# Nanobody design review: a YbaB/EbfC family target

The target is a YbaB/EbfC DNA-binding family protein from Amycolatopsis.

Target sequence: MAAEPDLRTSVPRRSTVQVSHSSHDGAISVVVSLDGQVRDLQLADTVSSRPAAQLAKDILECIHSAQALFDPGPATR

Starting nanobody, numbered sequentially rather than by an antibody scheme: EVQLVESGGGLVQPGGSLTLSCAASGFTLSSYPMAWYRQAPGKKRELVAGIFSENITAYMDSVKGRFTISRDNAKNSVYLQMNSLRAEDTAVYYCATFPGRNLWALFYQNAALWGQGTLVTVSS

Co-folded model of the target and the binder:
């Protein structure tokens, strides 16, 4: 056994872990599984006051922020 | 001097509820990702839930909708509210902290600090 810490913690399958990420105002909430799939998107009624282009950017930012939590960066590509 | 202390475990009937607490001392808990793990006898320790911020939480499918992780910065504590408990939830529950800001630390890196654990028994 190497001098490294005990690795007796199981590593879950990525599809079985659901990450919820909400925008700062709570108006946009996304659920992403660790395999990268977007599983849910919820919008509060308050988003209806935003121009469509701005809402699209806000949603994409929320999704990308959630996905960025999973990987510090691919070493390839 | 730096430690995590779990409390709130006990014996409960199936369908019951418990609230677990994890108090940090010697450091500011809100600066780090925190997670609850559990270990049943003879099994590896498995992730239950994690919290990076109030806006970012993670759950295993097996507990999502039944368990809720939360943090109280004023008390320097993390909580796990467990509802609709089942026999398979029987385990020693541990809280842990991780040095990185990446949520992947909860799944693929060793924790920086573990608590001593609190036993939850779900038995009819």
């Amino acid at each position: 056994m190497a001098a490294e810490p005990d690795l007796r913690t199981s590593v879950p399958r990525r599809s079985t872990v659901q990450v919820s990420h909400s925008s700062h105002d709570g108006a946009i909430s996304v659920v992403v599984s660790l395999d990268g799939q977007v599983r849910d998107l919820q919008l509060a009624d308050t988003v209806s006051s935003r121009p469509a282009a701005q809402l699209a950017k806000d949603i994409l930012e929320c999704i990308h922020s959630a996905q960025a939590l999973f990987d510090p960066g691919p070493a390839t590509r | 001097e730096v430690q995590l202390v779990e409390s709130g475990g006990g014996l409960v009937q199936p369908g019951g509820s418990l609230t677990l607490s994890c108090a940090a001392s010697g450091f500011t808990l809100s600066s780090y990702p925190m997670a609850w793990y559990r270990q049943a006898p003879g099994k590896k320790r498995e992730l239950v839930a994690g919290i990076f911020s109030e806006n970012i939480t993670a759950y295993m499918d097996s507990v999502k909708g039944r368990f809720t992780i939360s943090r109280d910065n004023a008390k320097n504590s993390v909580y796990l509210q467990m509802n609709s408990l089942r026999a398979e939830d029987t385990a020693v529950y541990y809280c842990a902290t991780f040095p990185g800001r990446n949520l992947w630390a909860l799944f693929y890196q060793n924790a920086a600090l573990w608590g001593q654990g609190t036993l939850v028994t779900v038995s009819s």

All structures and effects on binding are computed predictions, presumably reasonable guesses, and none has been measured.

## 1. N55S

The swap N55S shortens Asn55 in the binder's CDR2, which rests against target Ser22, pairs backbones with it, and makes further hydrogen bonds to the main chain of Ser22 and Ser23. As a result, predicted affinity is neither gained nor lost.

Ser55 keeps only the backbone pairing, which suggests that the asparagine's other contacts add little. The starting design remains the parent, the best design so far on which each step builds.

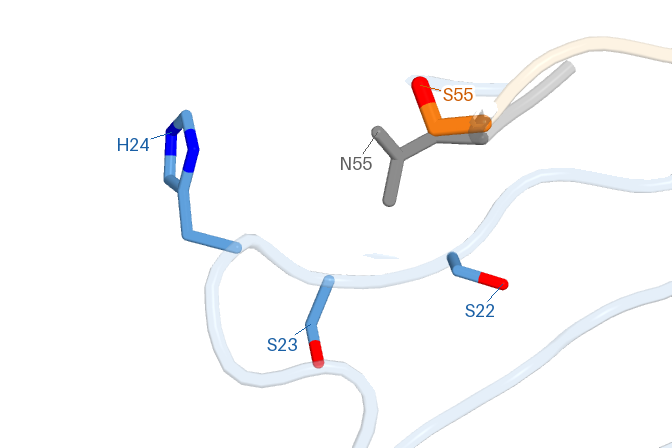
N55S beside target Ser22, Ser23 and His24, with the old side chain gray, the new one orange and target residues blue. The close-ups each come from a single predicted structure, whose polar contacts are dashed; the discussion ignores those that don't recur across predictions.

## 2. W104R

W104R replaces CDR3 Trp104, which lies against target Arg14 and Asp71 and shares a backbone hydrogen bond with Leu69. The binder with this swap is a weaker predicted hit than the parent.

No reliable bound arrangement emerges. Arginine gives up a broad aromatic face and would bring positive charge near target Arg14, and either change could be responsible. Trp104 stays.

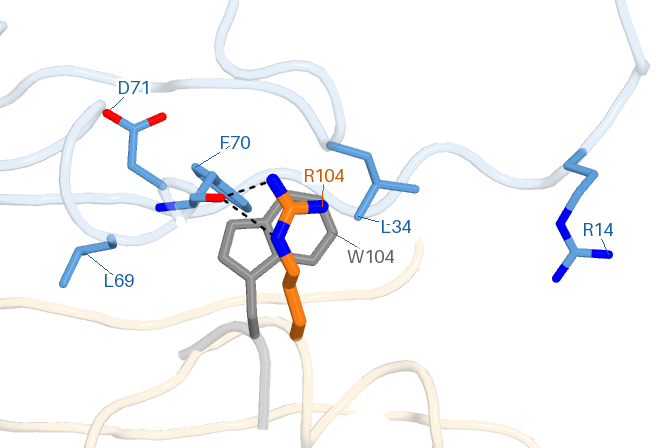
W104R with target Arg14, Leu34, Leu69, Phe70 and Asp71.

## 3. A58P and F107Y

A58P alters CDR2 Ala58, which touches target Val19, while F107Y adds a hydroxyl to CDR3 Phe107, which meets target Pro12, Val17 and Leu34. The prediction flags a possible large loss of affinity.

The binder cannot be placed with confidence. Proline lacks an amide hydrogen and could distort the stretch that pairs with the target's strand, and the hydroxyl may suit its nonpolar surroundings poorly. The two effects cannot be separated, and neither swap is kept.

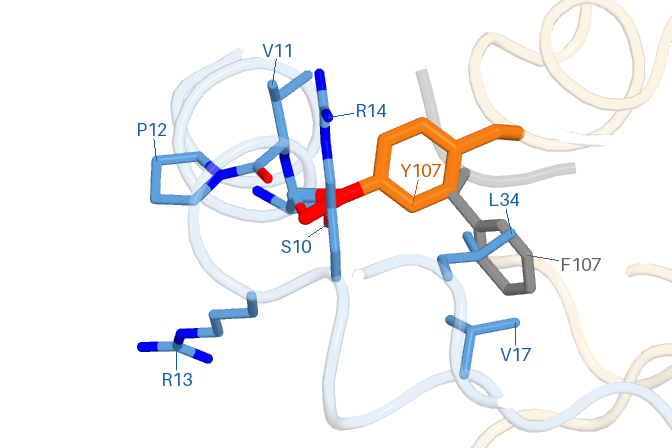
F107Y with nearby target residues, including Pro12, Val17 and Leu34.

## 4. T57S

T57S removes a methyl group from CDR2 Thr57, whose main chain hydrogen-bonds to that of target Ser20. On evaluation, this binder is predicted to bind about as strongly as the parent.

Ser57 makes the same backbone bond and still offers a small side chain with a hydroxyl, so the methyl appears dispensable. The parent keeps threonine.

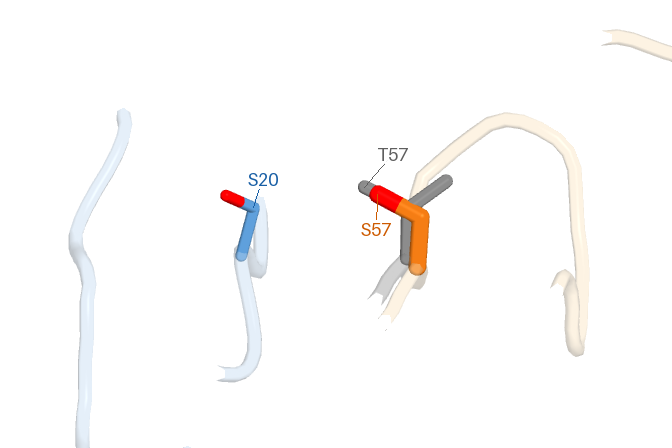
T57S opposite target Ser20.

## 5. W104Y and F107S

W104Y shrinks the CDR3 ring that lies against target Arg14 and Asp71, and F107S removes the one touching target Pro12, Val17 and Leu34. With both swaps, the binder may well bind far less avidly, according to the prediction.

The modelled complex is too uncertain to show new contacts. Losing nonpolar surface at two nearby loop positions is a plausible cause, although the share of each is unknown. Both swaps are dropped.

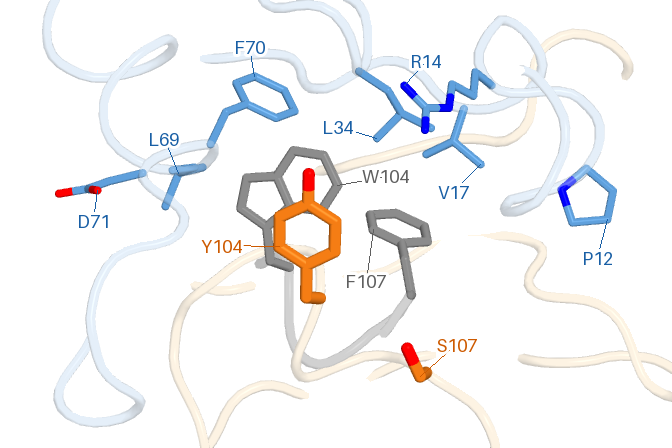
W104Y and F107S among target residues including Pro12, Arg14, Leu34 and Asp71.

## 6. Y59A

Y59A trims CDR2 Tyr59, whose contact with the target is a backbone hydrogen bond to Gln18. Predicted binding improves after the swap, and this variant becomes the parent.

Ala59 preserves that bond, and binder Lys64 gains a hydrogen bond to target Ser20. The ring has no steady packing role to lose, and removing it may give the lysine room to reach the target's strand. A swap can thus matter through a neighbor while its own contacts stay the same.

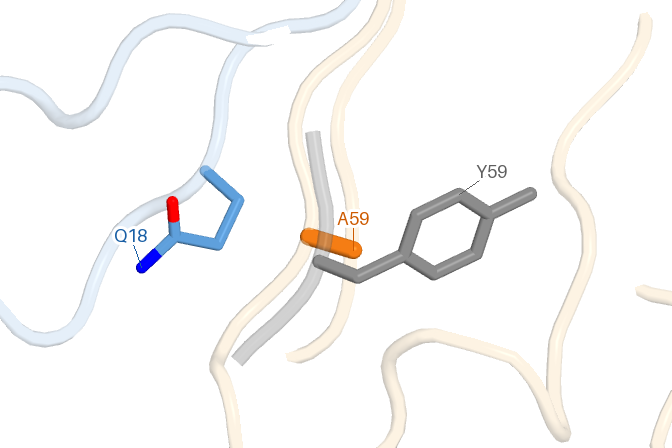
Y59A opposite target Gln18.

## 7. A59H and L103F

A59H enlarges the binder residue paired with target Gln18, and L103F replaces CDR3 Leu103, which touches target Val19, Leu69 and Phe70. The computed result is no real gain or loss of affinity.

His59 holds the backbone bond. Phe103 keeps target Val19 and Phe70 but trades Leu69 for Leu34, while binder Trp104 loses its packing and hydrogen bond with target Asp71. These changes may roughly cancel, though one swap could also mask the other. The parent is unchanged.

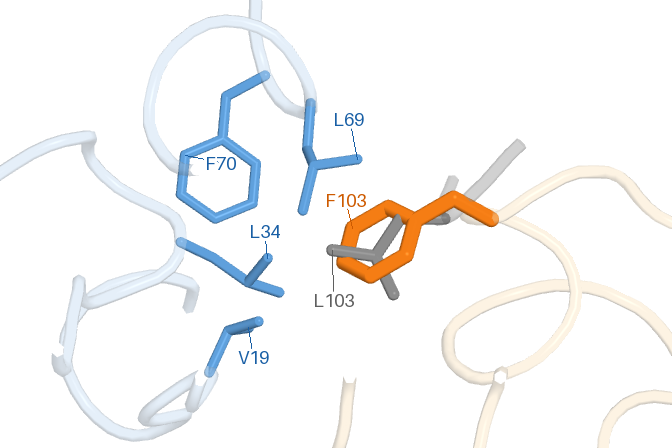
L103F with target Val19, Leu34, Leu69 and Phe70.

## 8. T57I

T57I exchanges the hydroxyl of binder Thr57, the backbone partner of target Ser20, for an ethyl group. This binder is a far weaker predicted hit than the parent.

It has no dependable modelled pose. Isoleucine retains threonine's branching, whereas the tolerated serine retains its hydroxyl, so small size or polarity seems to count for more than branching here. The swap is set aside.

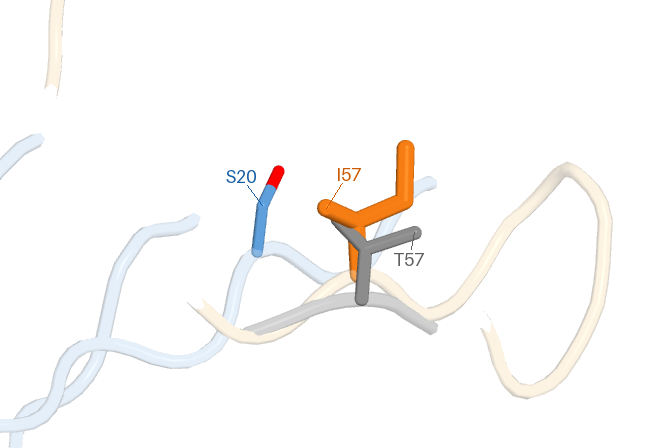
T57I beside target Ser20.

## 9. I56M

I56M puts an unbranched chain in place of CDR2 Ile56, which contacts His21 on the target's strand and Leu69 on its helix. The prediction flags a possible affinity gain, and the swap enters the parent.

Met56 touches the same two residues. Binder Asn55 gains a backbone hydrogen bond to target His21, while Trp104 loses one to the main chain of target Asp71. The longer, more flexible methionine may fit between strand and helix in a way that lets the adjoining backbone settle.

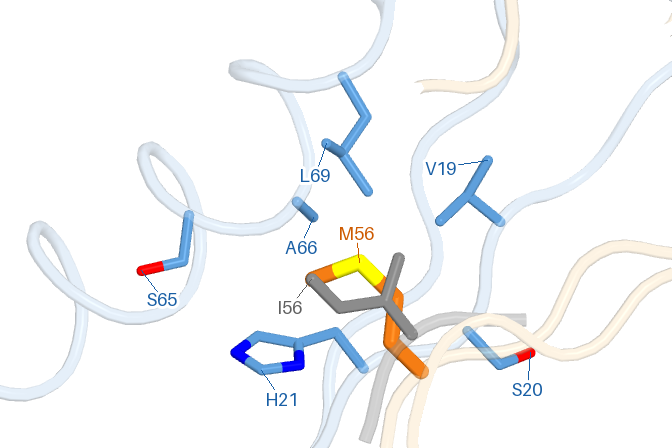
I56M with target residues including His21, Ser65 and Leu69.

## 10. L103I and F107V

L103I reshapes CDR3 Leu103, which in this parent touches target Val19, Leu34 and Leu69 and pairs backbones with Leu69. F107V shrinks Phe107, which sits against target Pro12 and Leu34. Evaluated together, the swaps give a binder predicted to bind far more strongly than the parent, and both are carried forward.

Ile103 keeps the backbone bond and contacts target Leu34, Leu69 and Phe70, while Val107 touches only Pro12. Binder Gln109 takes over from Tyr37 against target Thr9. Binder Asp61 and Asn102 lose their packing on target Gln18 and Leu69, respectively. Two compact, beta-branched residues may seat CDR3 more comfortably, but the contacts do not explain so large a gain, and neither swap can take sole credit.

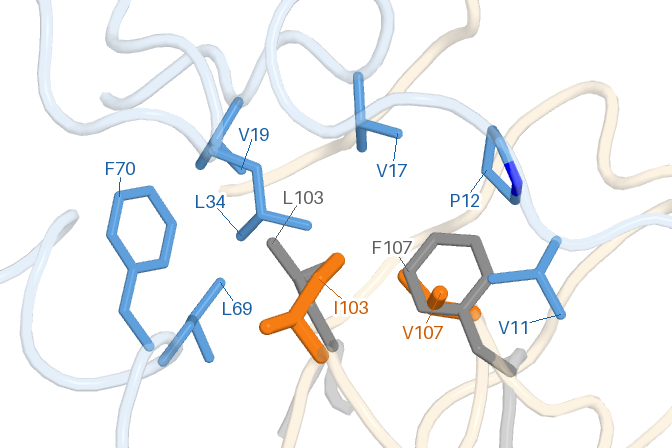
L103I and F107V with target residues including Pro12, Leu34, Leu69 and Phe70.

## 11. M56V and N102S

M56V shortens binder Met56, now in contact with target His21, Ser65 and Leu69. N102S changes a CDR3 residue that only grazes target Leu69 and Pro72. With this pair, the modelled binder may well bind less avidly.

Val56 does not reach target Ser65, Ser102 makes no lasting contact, and binder Asn55 loses its bond to target His21. Shorter reach at position 56 is a plausible cause, though the step does not isolate it. Neither swap is retained.

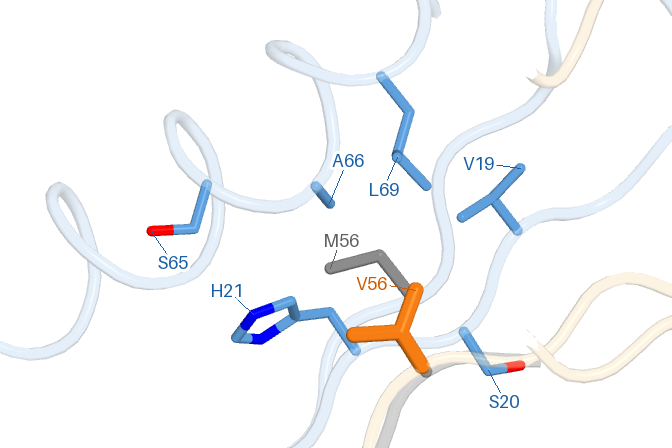
M56V near target His21, Ser65 and Leu69.

## 12. N102F

N102F places an aromatic ring at binder Asn102, on the fringe of target Leu69 and Pro72. Computed binding remains comparable after the swap.

Phe102 settles against target Phe70 and Pro72. The added contact brings no clear benefit, perhaps because a ring at the edge of the interface stays partly exposed to water. The parent keeps Asn102.

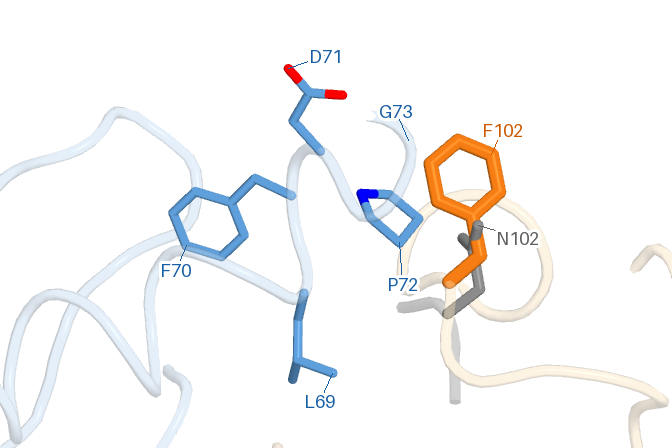
N102F alongside the target stretch from Leu69 to Gly73.

## 13. M56Y

M56Y introduces a ring where binder Met56 spans target His21, Ser65 and Leu69. As a result, predicted affinity falls.

Tyr56 keeps all three contacts and even adds a hydrogen bond to the backbone of target Ser65, so the contacts alone do not account for the loss. A rigid ring may fit the space less easily than a flexible chain, or burying its hydroxyl may cost more than the bond returns. Met56 stays.

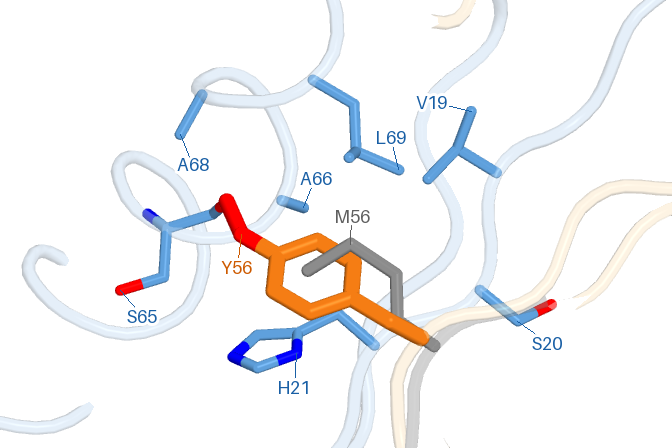
M56Y among target residues including His21, Ser65, Ala68 and Leu69.

## 14. V107Y

V107Y puts a large aromatic side chain at CDR3 Val107, which rests on target Pro12. The resulting binder is a weaker hit than the parent in the prediction.

Tyr107 contacts target Leu34 instead. Binder Leu47 and Ala58 gain packing on target Val17 and Val19, respectively, and Lys64 bonds to target Gln18, but framework Lys44 loses its contacts with target Arg8, Thr9 and Ser10. The extra bulk may shift the binder away from that target loop. The parent retains valine.

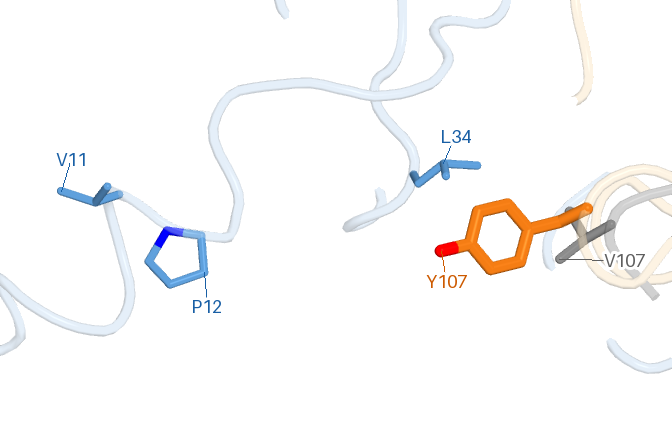
V107Y with target Val11, Pro12 and Leu34.

## 15. S31T

S31T adds a methyl group to CDR1 Ser31, which has no persistent contact with the target. The prediction flags the swap as possibly neutral for affinity.

Thr31 does not engage the target either, and a conservative change away from the interface would be expected to do little. It is not carried forward.

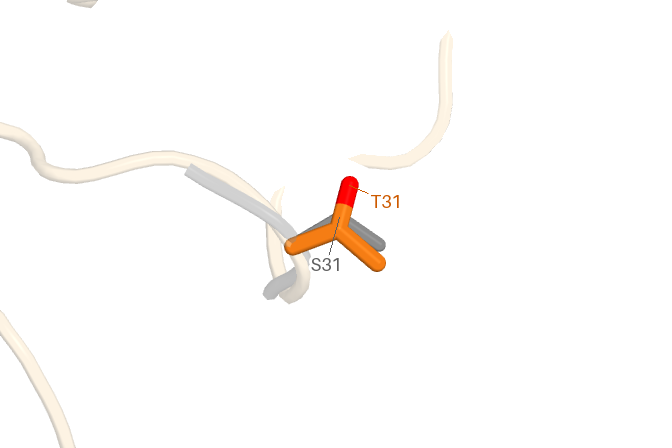
S31T, with no target residue near enough to be drawn.

## 16. M56I and W104D

M56I returns isoleucine to the binder site facing target His21, Ser65 and Leu69. W104D replaces Trp104, which now contacts target Arg14, Leu34, Phe70 and Pro72 and hydrogen-bonds to the backbone of Phe70 and Asp71. On evaluation, this binder is expected to bind far more weakly than the parent.

No trustworthy pose is obtained. Aspartate would remove broad packing and set a negative charge near target Asp71, while isoleucine reverses the favorable swap of step 9. Both may contribute, and both are discarded.

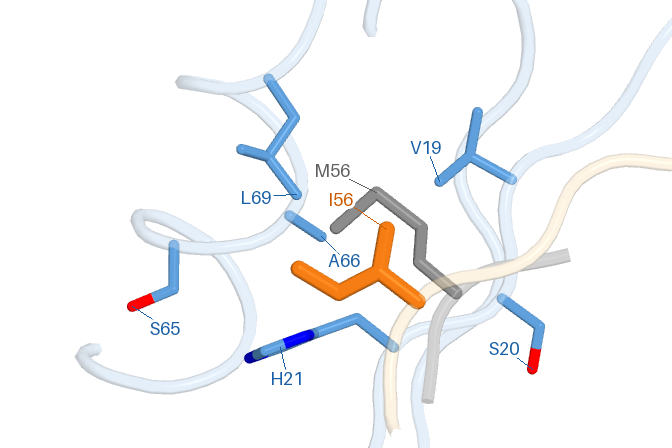
M56I with target residues including His21, Ser65 and Leu69.

## 17. M56A

M56A cuts binder Met56 back to a methyl group, removing the chain that touches target His21, Ser65 and Leu69. With this swap, the prediction is that the binder may well bind less avidly.

Ala56 only brushes target Ser20, His21 and Leu69, and binder Asn55 loses its packing and one hydrogen bond with target Ser22. This suggests that methionine both fills space and steadies its neighbor. The parent stands.

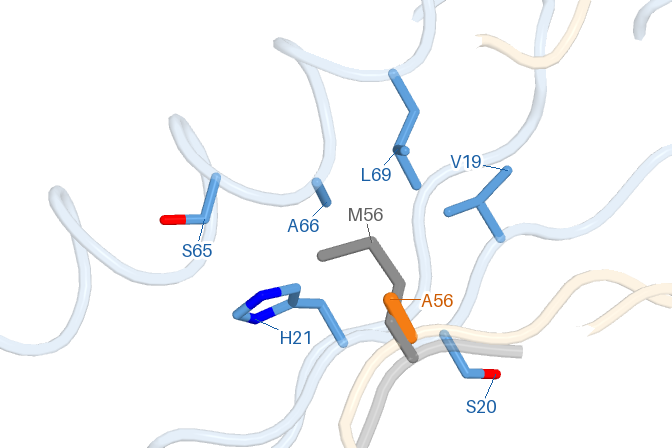
M56A near target Ser20, His21, Ser65 and Leu69.

## 18. M56V and Y108H

M56V shortens the binder side chain facing target His21, Ser65 and Leu69, and Y108H changes CDR3 Tyr108, which lies on target Val11. Predicted binding deteriorates sharply.

As in step 11, Val56 misses target Ser65 and binder Asn55 loses its bond to target His21. His108 still touches Val11. The larger drop here hints that a smaller, more polar ring suits that valine poorly, but Y108H is not tested alone. Neither swap is adopted.

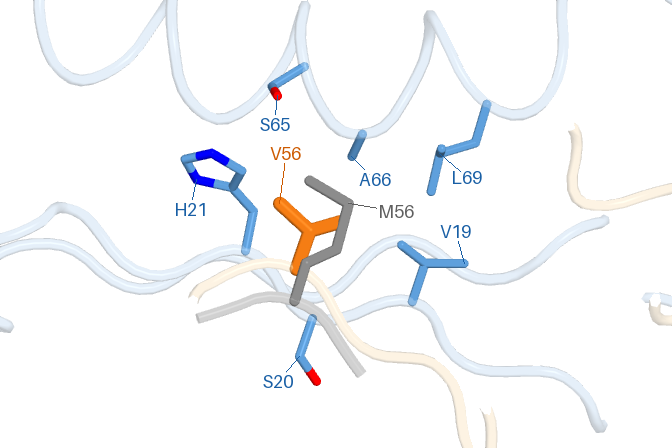
M56V with target residues including Val19, His21, Ser65 and Leu69.

## 19. T57Q

T57Q gives a longer polar side chain to binder Thr57, which pairs backbones with target Ser20. As a result, some computed affinity is lost.

Gln57 preserves the backbone bond, so the contacts offer no direct explanation. Taken with the serine and isoleucine variants, the result suggests that polarity alone is insufficient and that the position prefers a small residue with a hydroxyl. Thr57 stays.

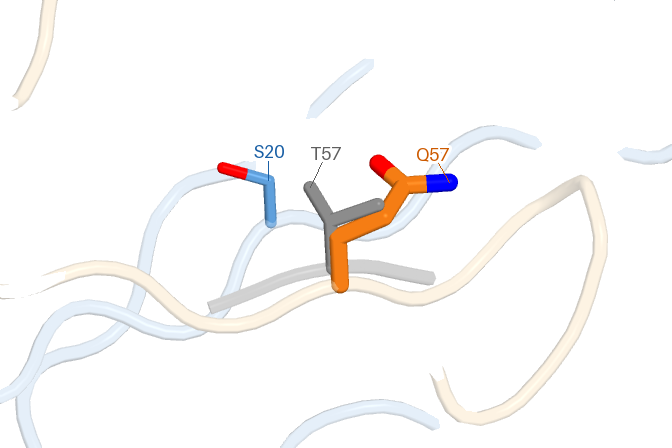
T57Q opposite target Ser20.

## The final design and what the target favors

The best design of the series is the parent from step 10. It carries I56M, Y59A, L103I and F107V, has a confidently modelled interface, and is predicted to bind far better than the start.

Final sequence: EVQLVESGGGLVQPGGSLTLSCAASGFTLSSYPMAWYRQAPGKKRELVAGIFSENMTAAMDSVKGRFTISRDNAKNSVYLQMNSLRAEDTAVYYCATFPGRNIWALVYQNAALWGQGTLVTVSS

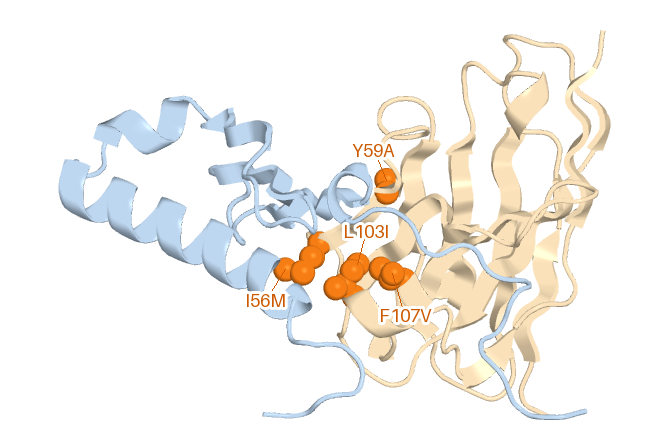
The whole final complex, with the target pale blue, the binder pale orange and the side chains that differ from the start as orange spheres.

The predictions favor a binder that lays its backbone along the target from Thr16 to Ser22, with binder Asn55, Thr57, Ala59 and Asp61 pairing with target Ser22, Ser20, Gln18 and Thr16, respectively. Side chains still matter along this stretch. Position 57 does best with threonine or serine, and position 59 prefers alanine to tyrosine, although histidine is tolerated alongside L103F. Position 56 favors flexible methionine between target His21, Ser65 and Leu69, ahead of isoleucine, tyrosine and alanine, and probably valine.

In CDR3, the predictions favor Trp104 against target Arg14, Leu34, Phe70 and Pro72, together with the compact nonpolar pair Ile103 and Val107. Binder Tyr108 on target Val11 is probably worth preserving, as are the contacts of framework Lys44 and Arg45 with the target loop from Arg8 to Ser10. The single swaps at binder positions 31, 55 and 102 make little predicted difference.

The predictions weigh against a charged replacement for Trp104, tyrosine at 107, and isoleucine or glutamine at 57. Proline within the paired stretch is also suspect, though it appears only in a double swap. Extra contacts are an unreliable guide on this target, where the favored side chains seem to be those that fit while leaving the backbone pairing undisturbed.